The target is a DUF2218 domain-containing protein from Acinetobacter.

Target sequence: MMSTALIPTFQAERMTKRLVKHWEHKFPVQKTDLYHEIQMPTALVRLTPLDEHLQVEIKILQPDVNIIQLQKVVIDHLERMSHQTLTAQWQ

Starting minibinder: PSAEELGVAILKKAGVADFFIERVREAFEVLRRYVNGEISEKEATDLGFAIEGEVLNRFEEKGSPTEDETLAHRLVIAENEEEARRVVEEWLNR

Computed backbone of the complex, before any changes:
Amino acid sequence: MMSTALIPTFQAERMTKRLVKHWEHKFPVQKTDLYHEIQMPTALVRLTPLDEHLQVEIKILQPDVNIIQLQKVVIDHLERMSHQTLTAQWQ
Amino acid sequence: PSAEELGVAILKKAGVADFFIERVREAFEVLRRYVNGEISEKEATDLGFAIEGEVLNRFEEKGSPTEDETLAHRLVIAENEEEARRVVEEWLNR
């Protein structure tokens, strides 16, 4: 199961770097020129910084994972990392 | 000894600036207050993020952190004594 949000922000790169820094000691992180992907045992969280947006993609790897709760966890962390209130429309 | 005592000793021996050692002590104090029932889980989480924010601001000001400063960050974000002890043990076995 896959969920995606496109979050308006001017801090996409900073938010990405901060969230990666926060979690890289707990989870493997795959980095490419375009995105960082945090590889939890239960899910993949991919962060793609864009101009004026941050794209967040969550792929559930285990069927018993509460995707609504993981979406909230990710957004709450990003809000704290940026000191911003964020608007996320999950698809 | 506690993970805090071990972690602080390692950081002092490595010559890490007092700023980071102070952030580590503050983070363990938040954890103790939470474990002792003095603050809620939400309050402990918010305080923990504030302390980490100071560490990350310092990293941004000076550029890339050293490995020893990274240890300080890992100790700041540890969620309990067992995680903190694992951080110290992994560091000592690197």
């Amino acid at each position: 199961m896959m969920s995606t949000a496109l979050i308006p922000t001017f801090q996409a790169e900073r938010m990405t770097k901060r969230l990666v820094k926060h979690w890289e000691h707990k989870f493997p992180v795959q980095k490419t020129d375009l995105y960082h992907e945090i590889q939890m045992p239960t899910a993949l969280v991919r962060l793609t910084p864009l101009d004026e947006h941050l794209q967040v993609e969550i792929k559930i790897l285990q069927p018993d994972v509460n995707i609504i709760q993981l979406q909230k966890v990710v957004i709450d962390h990003l809000e704290r990392m940026s000191h911003q209130t964020l608007t996320a429309q999950w698809q | 000894p506690s993970a805090e005592e071990l972690g602080v000793a390692i950081l002092k021996k490595a010559g890490v600036a007092d700023f980071f050692i102070e952030r580590v002590r503050e983070a363990f104090e938040v954890l103790r207050r939470y474990v002792n029932g003095e603050i809620s889980e939400k309050e402990a989480t918010d305080l923990g993020f504030a302390i980490e924010g100071e560490v990350l601001n310092r990293f941004e000001e000076k550029g890339s952190p050293t490995e020893d400063e990274t240890l300080a960050h890992r100790l700041v974000i540890a969620e309990n004594e067992e995680e903190a002890r694992r951080v110290v043990e992994e560091w000592l076995n690197r």

All structures and changes in binding described here are computed predictions, not measurements.

What happens when the binder takes H73->D and I77->A? The variant is far inferior to the starting design by the score. In helix 4, H73 rests against the target's K21 and I77 against its H22. With both side chains shortened, the model finds no reliable binding pose. Lost packing is a plausible cause, though either mutation could be responsible.

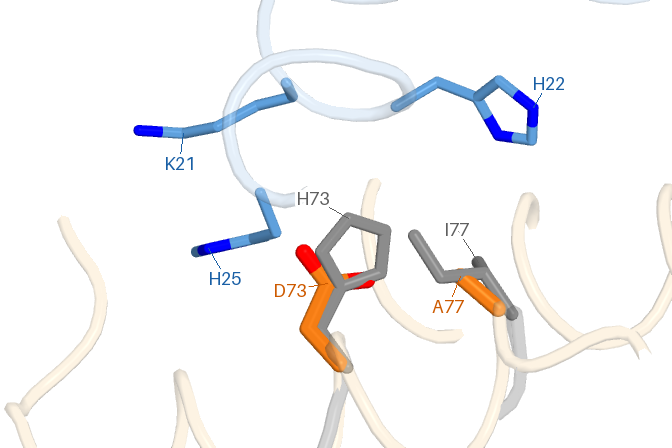
I77->A and H73->D overlaid on the earlier pose, with old side chains gray, new ones orange and target residues K21, H22 and H25 blue. Dashes in these pictures mark polar contacts in a single prediction; a bond that most other predictions lack is treated as absent in the text.

How do G53->N and F59->W fare in helix 3? This pair is superior by the score and becomes the best design so far. G53 only grazes the target's R18, whereas asparagine hydrogen-bonds to R18 and to the backbone of the target's R80. Position 59 has no consistent contact before or after. The new bonds are the likelier explanation, although the two mutations are not tested apart.

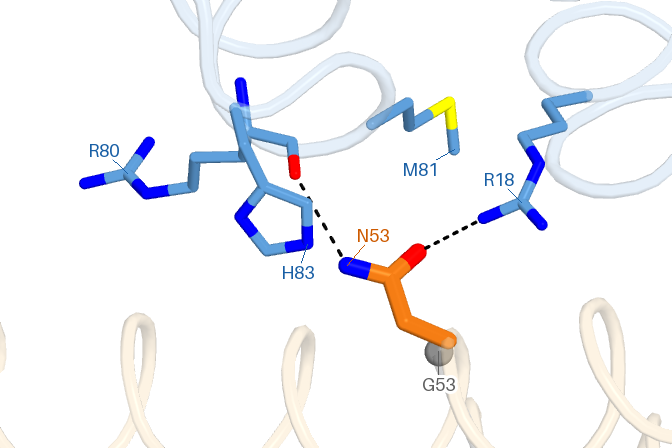
G53->N beside target residues R18, R80, M81 and H83.

What about E52->K with I77->G? By the score, the result is far inferior to the best design so far. The binder's E52 and I77 both lie against the target's H22, and E52 also hydrogen-bonds to it. Lysine cannot accept a hydrogen bond and glycine has no side chain to pack, which may be why the binder can no longer be placed with confidence.

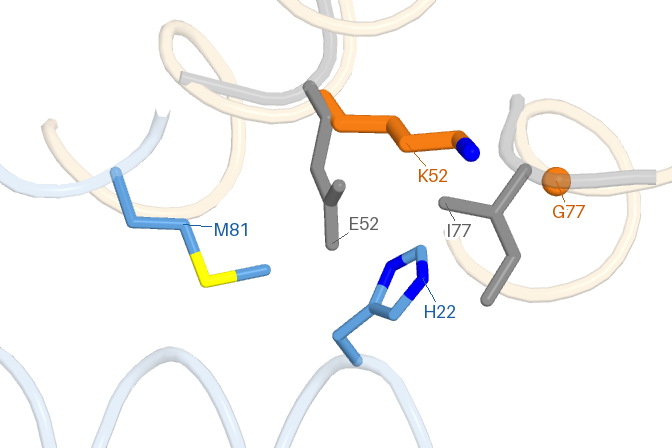
E52->K and I77->G with target residues H22 and M81.

Does the binder benefit from E60->W, P65->W and H73->E? No, the variant is far inferior by the score. E60, in helix 3, forms salt bridges with the target's R14 and R18, which tryptophan cannot do. The loop residue P65 only brushes the target's K21, and H73 now just skims K21 and H22. No dependable pose emerges, and the lost bridges are the most obvious suspect.

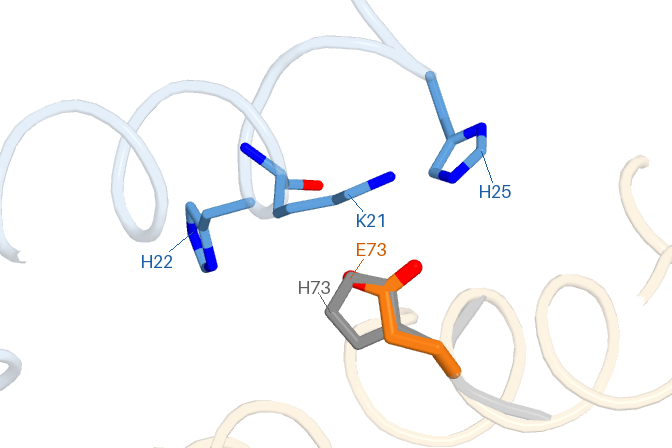
H73->E overlaid on the earlier pose, near target residues K21, H22 and H25.

Where do L56->P and E79->D lead? They give a far inferior design by the score, with no settled pose. L56 leans on the target's R18 from within helix 3, where proline is likely to distort the backbone. E79 reaches from a loop to form a salt bridge with the target's K26, and aspartate keeps the charge but has less reach.

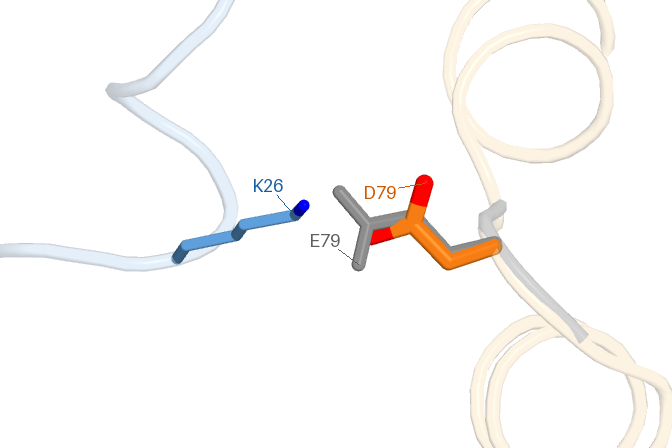
E79->D overlaid on the earlier pose, next to the target's K26.

What is the effect of N53->Y and R74->N? The score marks this variant as far inferior. Tyrosine puts a bulky ring where a small amide bonds to the target's R18 and R80. In helix 4, asparagine replaces the long arginine that lies against the target's H25. Crowding at one site or a gap at the other could explain why the pose becomes uncertain.

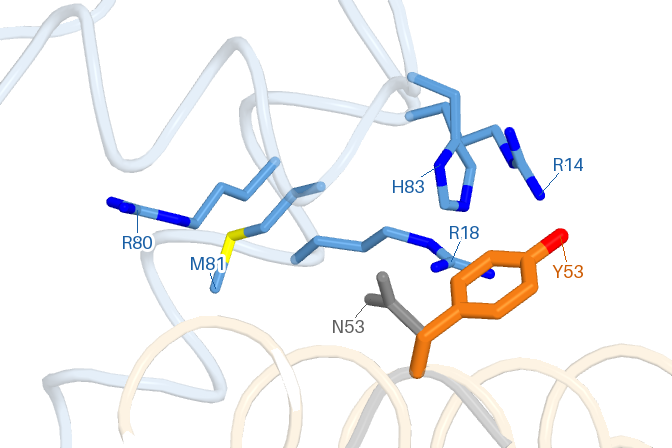
N53->Y overlaid on the earlier pose, among target residues R14, R18, R80, M81 and H83.

How does the binder respond to F49->V, L56->E and E60->D? It comes out far inferior by the score. F49, in helix 3, nestles among the target's H22, H77, R80 and M81, a space valine probably cannot fill. Meanwhile, the leucine against the target's R18 turns polar, and the acid bridging to R14 and R18 gets shorter. The model offers no trustworthy complex to tell these effects apart.

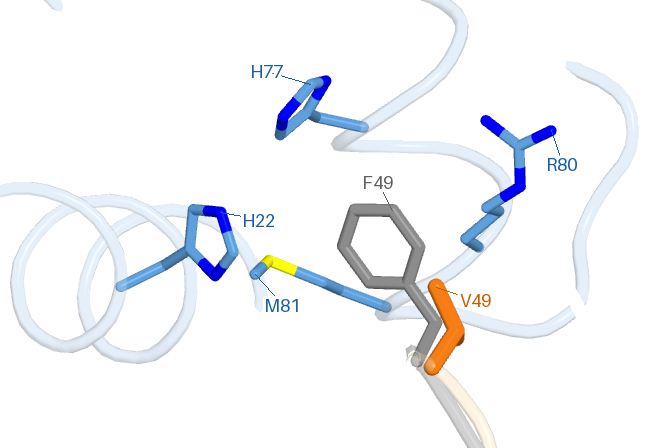
F49->V overlaid on the earlier pose, facing target residues H22, H77, R80 and M81.

And if F49->V is paired with R74->H? This too is far inferior by the score, and its placement is unclear. L56 and E60 are intact here, so the loss of the phenylalanine ring looks more suspicious. Still, histidine may not reproduce R74's contact with the target's H25, so valine cannot be blamed alone.

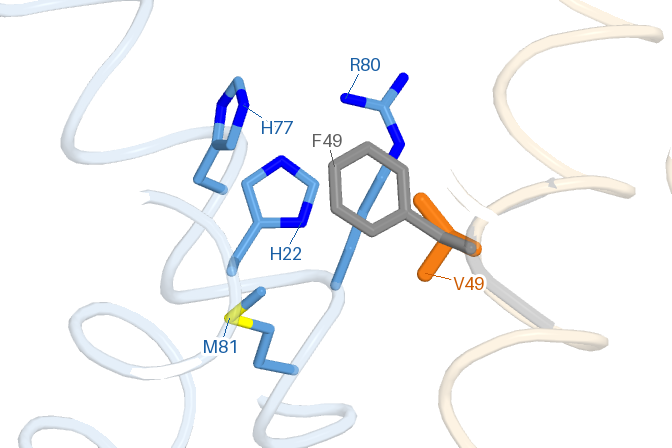
F49->V overlaid on the earlier pose, with the target's H22, H77, R80 and M81.

What do F49->E and E60->Q do? They leave the design far inferior by the score. Glutamate might seem a match for the target's R80, but it lacks the flat, nonpolar face that F49 presents to that residue and its neighbors. Glutamine keeps E60's length without the charge that pairs with the target's R14 and R18. No convincing pose remains.

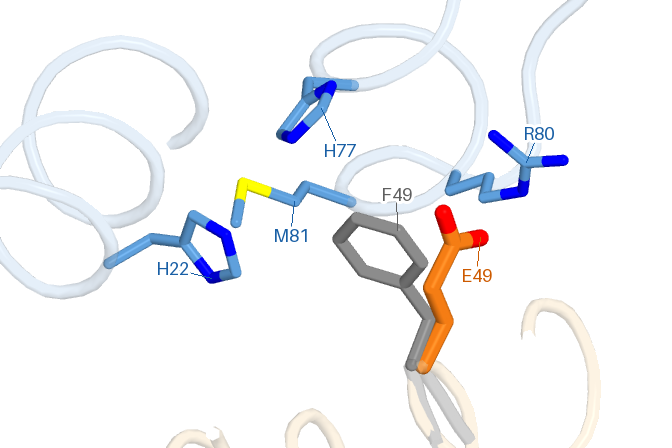
F49->E overlaid on the earlier pose, beside target residues H22, H77, R80 and M81.

Is anything gained from N53->T and E79->N? No, by the score this variant is far inferior, and its pose is unresolved. Threonine is polar, but may be too short to link the target's R18 and R80 as N53 does. Asparagine at binder position 79 has no charge with which to bridge to the target's K26.

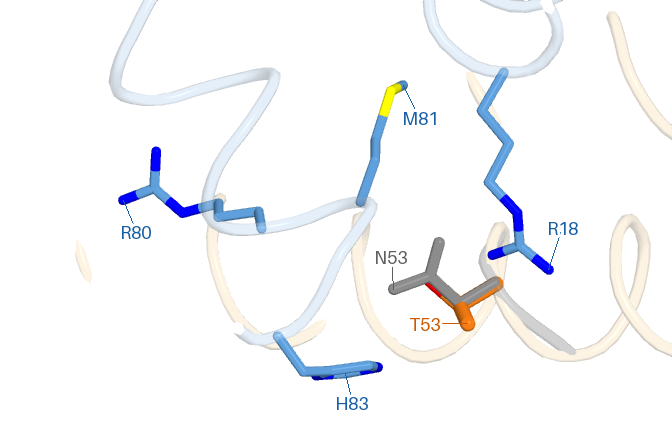
N53->T overlaid on the earlier pose, near target residues R18, R80, M81 and H83.

How do E52->Q, E60->Y and E79->D work together? The combination is far inferior by the score, with no reliable pose. Glutamine could in principle keep E52's hydrogen bond to the target's H22. The other mutations look more disruptive: tyrosine gives up the salt bridges to the target's R14 and R18, and aspartate shortens the reach toward its K26.

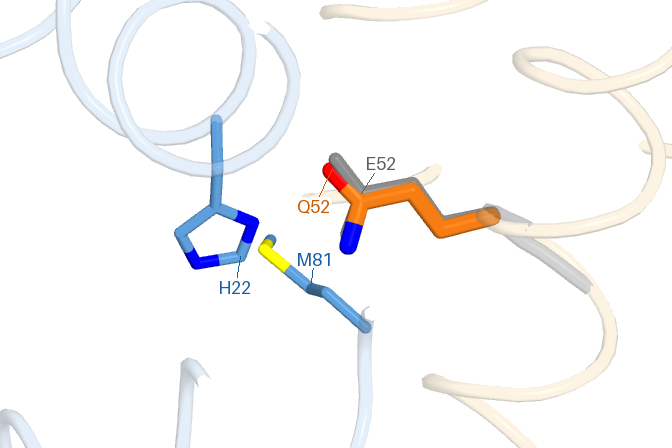
E52->Q overlaid on the earlier pose, with target residues H22 and M81.

What follows from E52->R and E79->K? A far inferior variant, by the score. The two glutamates that engage the target's H22 and K26 both become positively charged. This face of the target is already rich in arginine and lysine, so repulsion is a reasonable explanation for the absence of a credible pose.

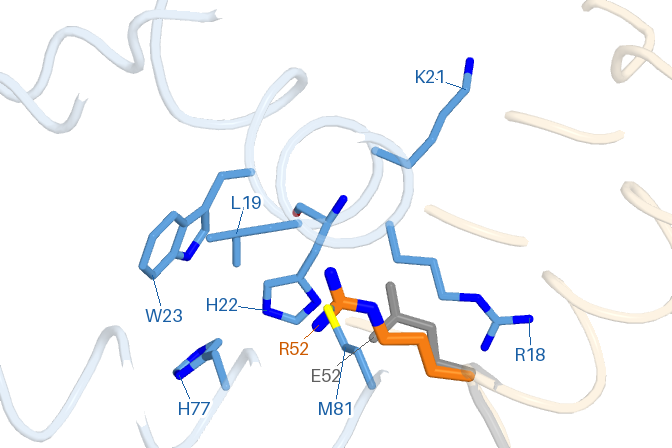
E52->R overlaid on the earlier pose, among target residues R18, L19, K21, H22, W23, H77 and M81.

What comes of N53->E, E60->N and E83->D? The design is again far inferior by the score and cannot be positioned reliably. Glutamate at 53 could attract the target's R18, but cannot donate a hydrogen bond to the backbone of its R80. Position 60 loses the charge facing the target's R14 and R18, while E83, which bridges from helix 5 to the target's K26, is shortened.

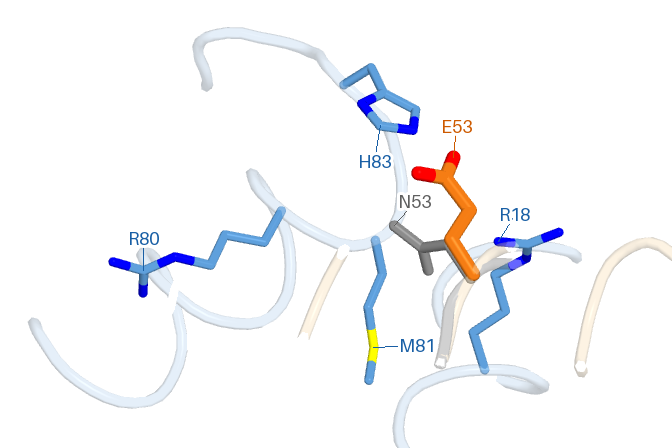
N53->E overlaid on the earlier pose, beside target residues R18, R80, M81 and H83.

How does E52->Q fare alongside P65->E? This variant is superior by the score, and both mutations carry forward. Glutamine keeps the hydrogen bond to the target's H22, though it packs less against the ring. In the loop, E65 turns proline's glancing contact with the target's K21 into a salt bridge, and the binder's W59 now rests on K21 too. The added charge pair probably helps. E52->Q is evidently tolerable here, which points to its companions as the trouble in the earlier triple mutation.

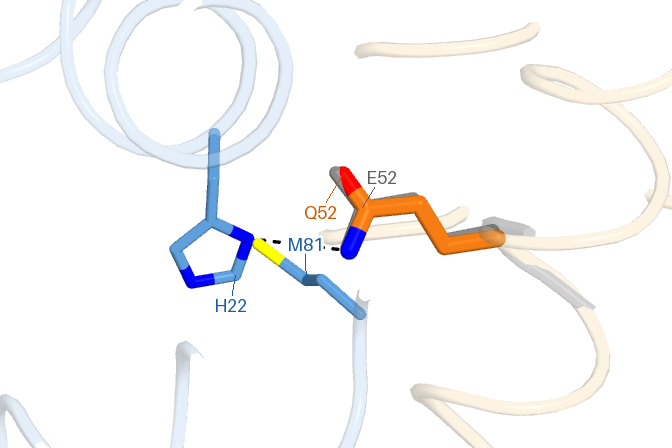
E52->Q next to target residues H22 and M81.

What happens with T45->I, Q52->E and N57->D, all in helix 3? The score rates the result superior, making it the best design so far. N57 has a hydrogen bond to the target's R18, whereas D57 forms salt bridges with both R14 and R18, a likely source of the gain. The restored E52 again lies against the target's H22, keeping the hydrogen bond, and position 45 still only grazes the target's R80. Elsewhere, E60 gains packing on R14, W59 loses its contact with K21, and N53 loses a hydrogen bond to the target's H83.

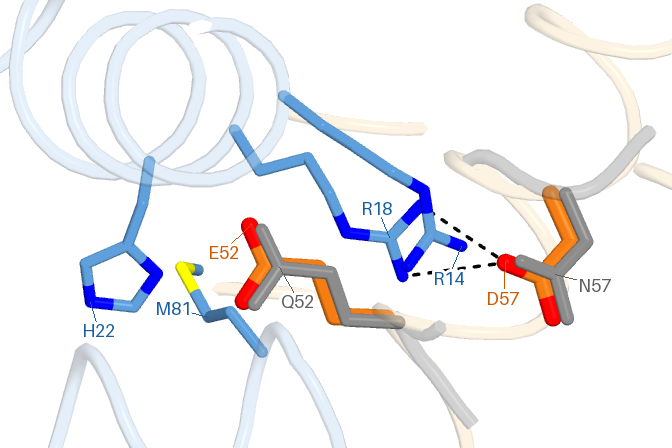
N57->D and Q52->E with target residues R14, R18, H22 and M81.

What do E60->F and E65->D bring? By the score, they make the design far inferior. Phenylalanine settles against the target's K17 and R18, but the salt bridges from position 60 to R14 and R18 are gone. D65 still pairs with the target's K21. Farther away, the binder's I77 loses contact with the target's H22, and its E83 no longer bridges to K26. Nonpolar contact at 60 seems a poor substitute for charge.

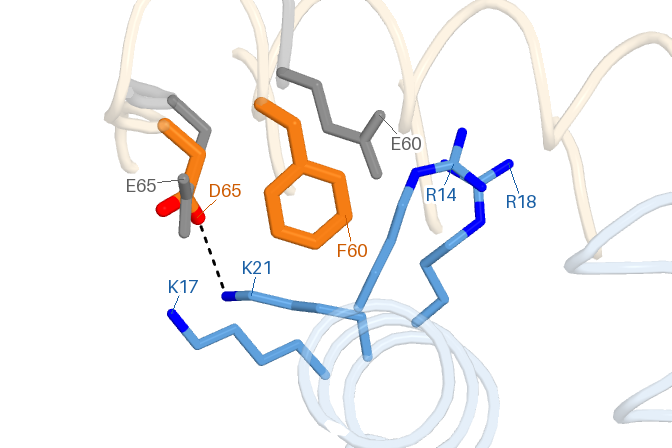
E60->F and E65->D beside target residues R14, K17, R18 and K21.

How about E60->N with R74->E? The pair is far inferior by the score and yields no dependable pose. Asparagine removes E60's salt bridges to the target's R14 and R18, and glutamate replaces the arginine lying on the target's H25. Moving a negative charge to another part of the binder apparently does not preserve its value.

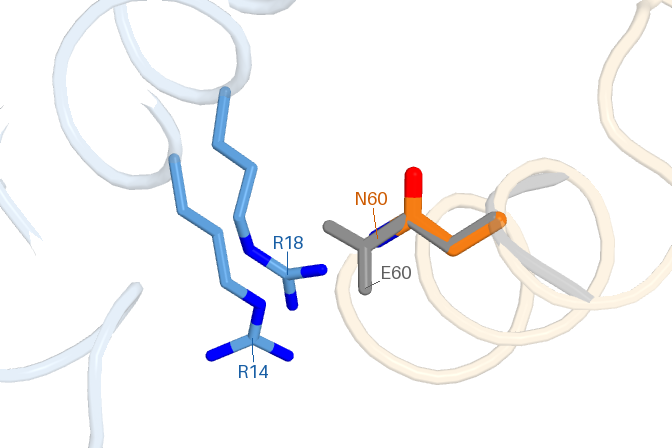
E60->N overlaid on the earlier pose, facing target residues R14 and R18.

What is the outcome of I45->E and F49->K? The variant ranks as far inferior by the score. I45 only brushes the target's R80, and glutamate finds no lasting partner there. K49 still lies along the target's H77 and R80, but loses phenylalanine's contacts with H22 and M81. Poorer packing and a positive charge beside R80 are plausible causes.

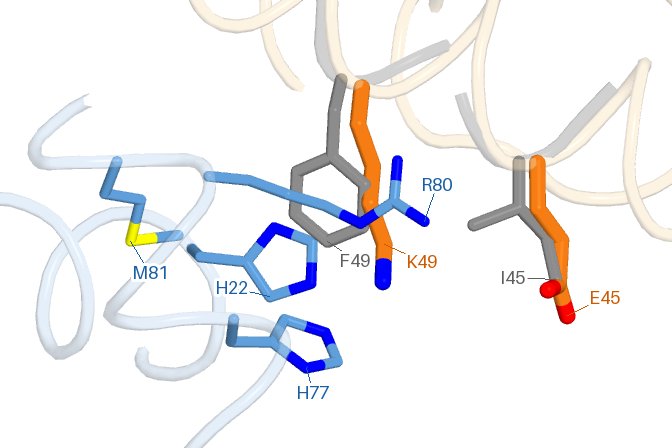
F49->K and I45->E with target residues H22, H77, R80 and M81.

The best design overall carries T45->I, G53->N, N57->D, F59->W and P65->E, with position 52 back to glutamate. It is far superior to the starting design by the score, and its interface is predicted with confidence.

Final minibinder: PSAEELGVAILKKAGVADFFIERVREAFEVLRRYVNGEISEKEAIDLGFAIENEVLDRWEEKGSETEDETLAHRLVIAENEEEARRVVEEWLNR

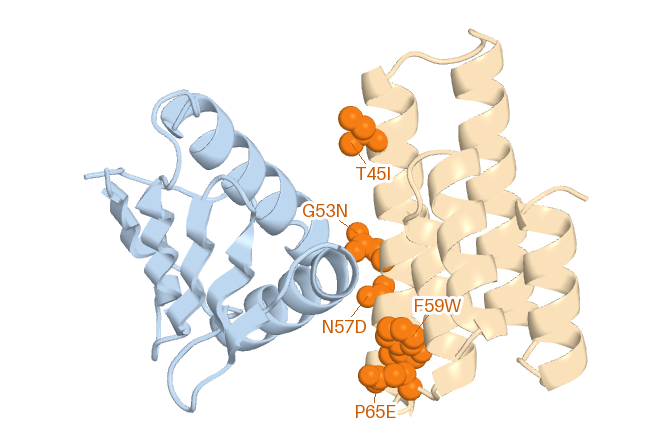
The final complex, with the target pale blue, the binder pale orange and side chains that differ from the start as orange spheres.

For this target, the predictions favor well-placed acids around a packed center. The binder's D57 and E60 pair with the target's R14 and R18, E65 with K21, E79 and E83 with K26, and D46 with R80. At the center, F49 supplies an aromatic ring to the target's H22, H77, R80 and M81. Binder position 52 suits glutamate or glutamine, bonding to H22, and position 53 a small amide linking R18 to the backbone of R80. L56, R74 and I77 add sizeable side chains against the target's R18, H25 and H22, respectively.

The predictions argue against replacing F49 with small or charged residues, putting positive charge at 52 or 79, and introducing proline into helix 3. They also disfavor trimming the packing residues, or shortening or neutralizing the glutamates at 60 and 79. Because every variant combines mutations, these preferences are inferences, best supported where the pattern repeats, as at binder positions 49 and 60.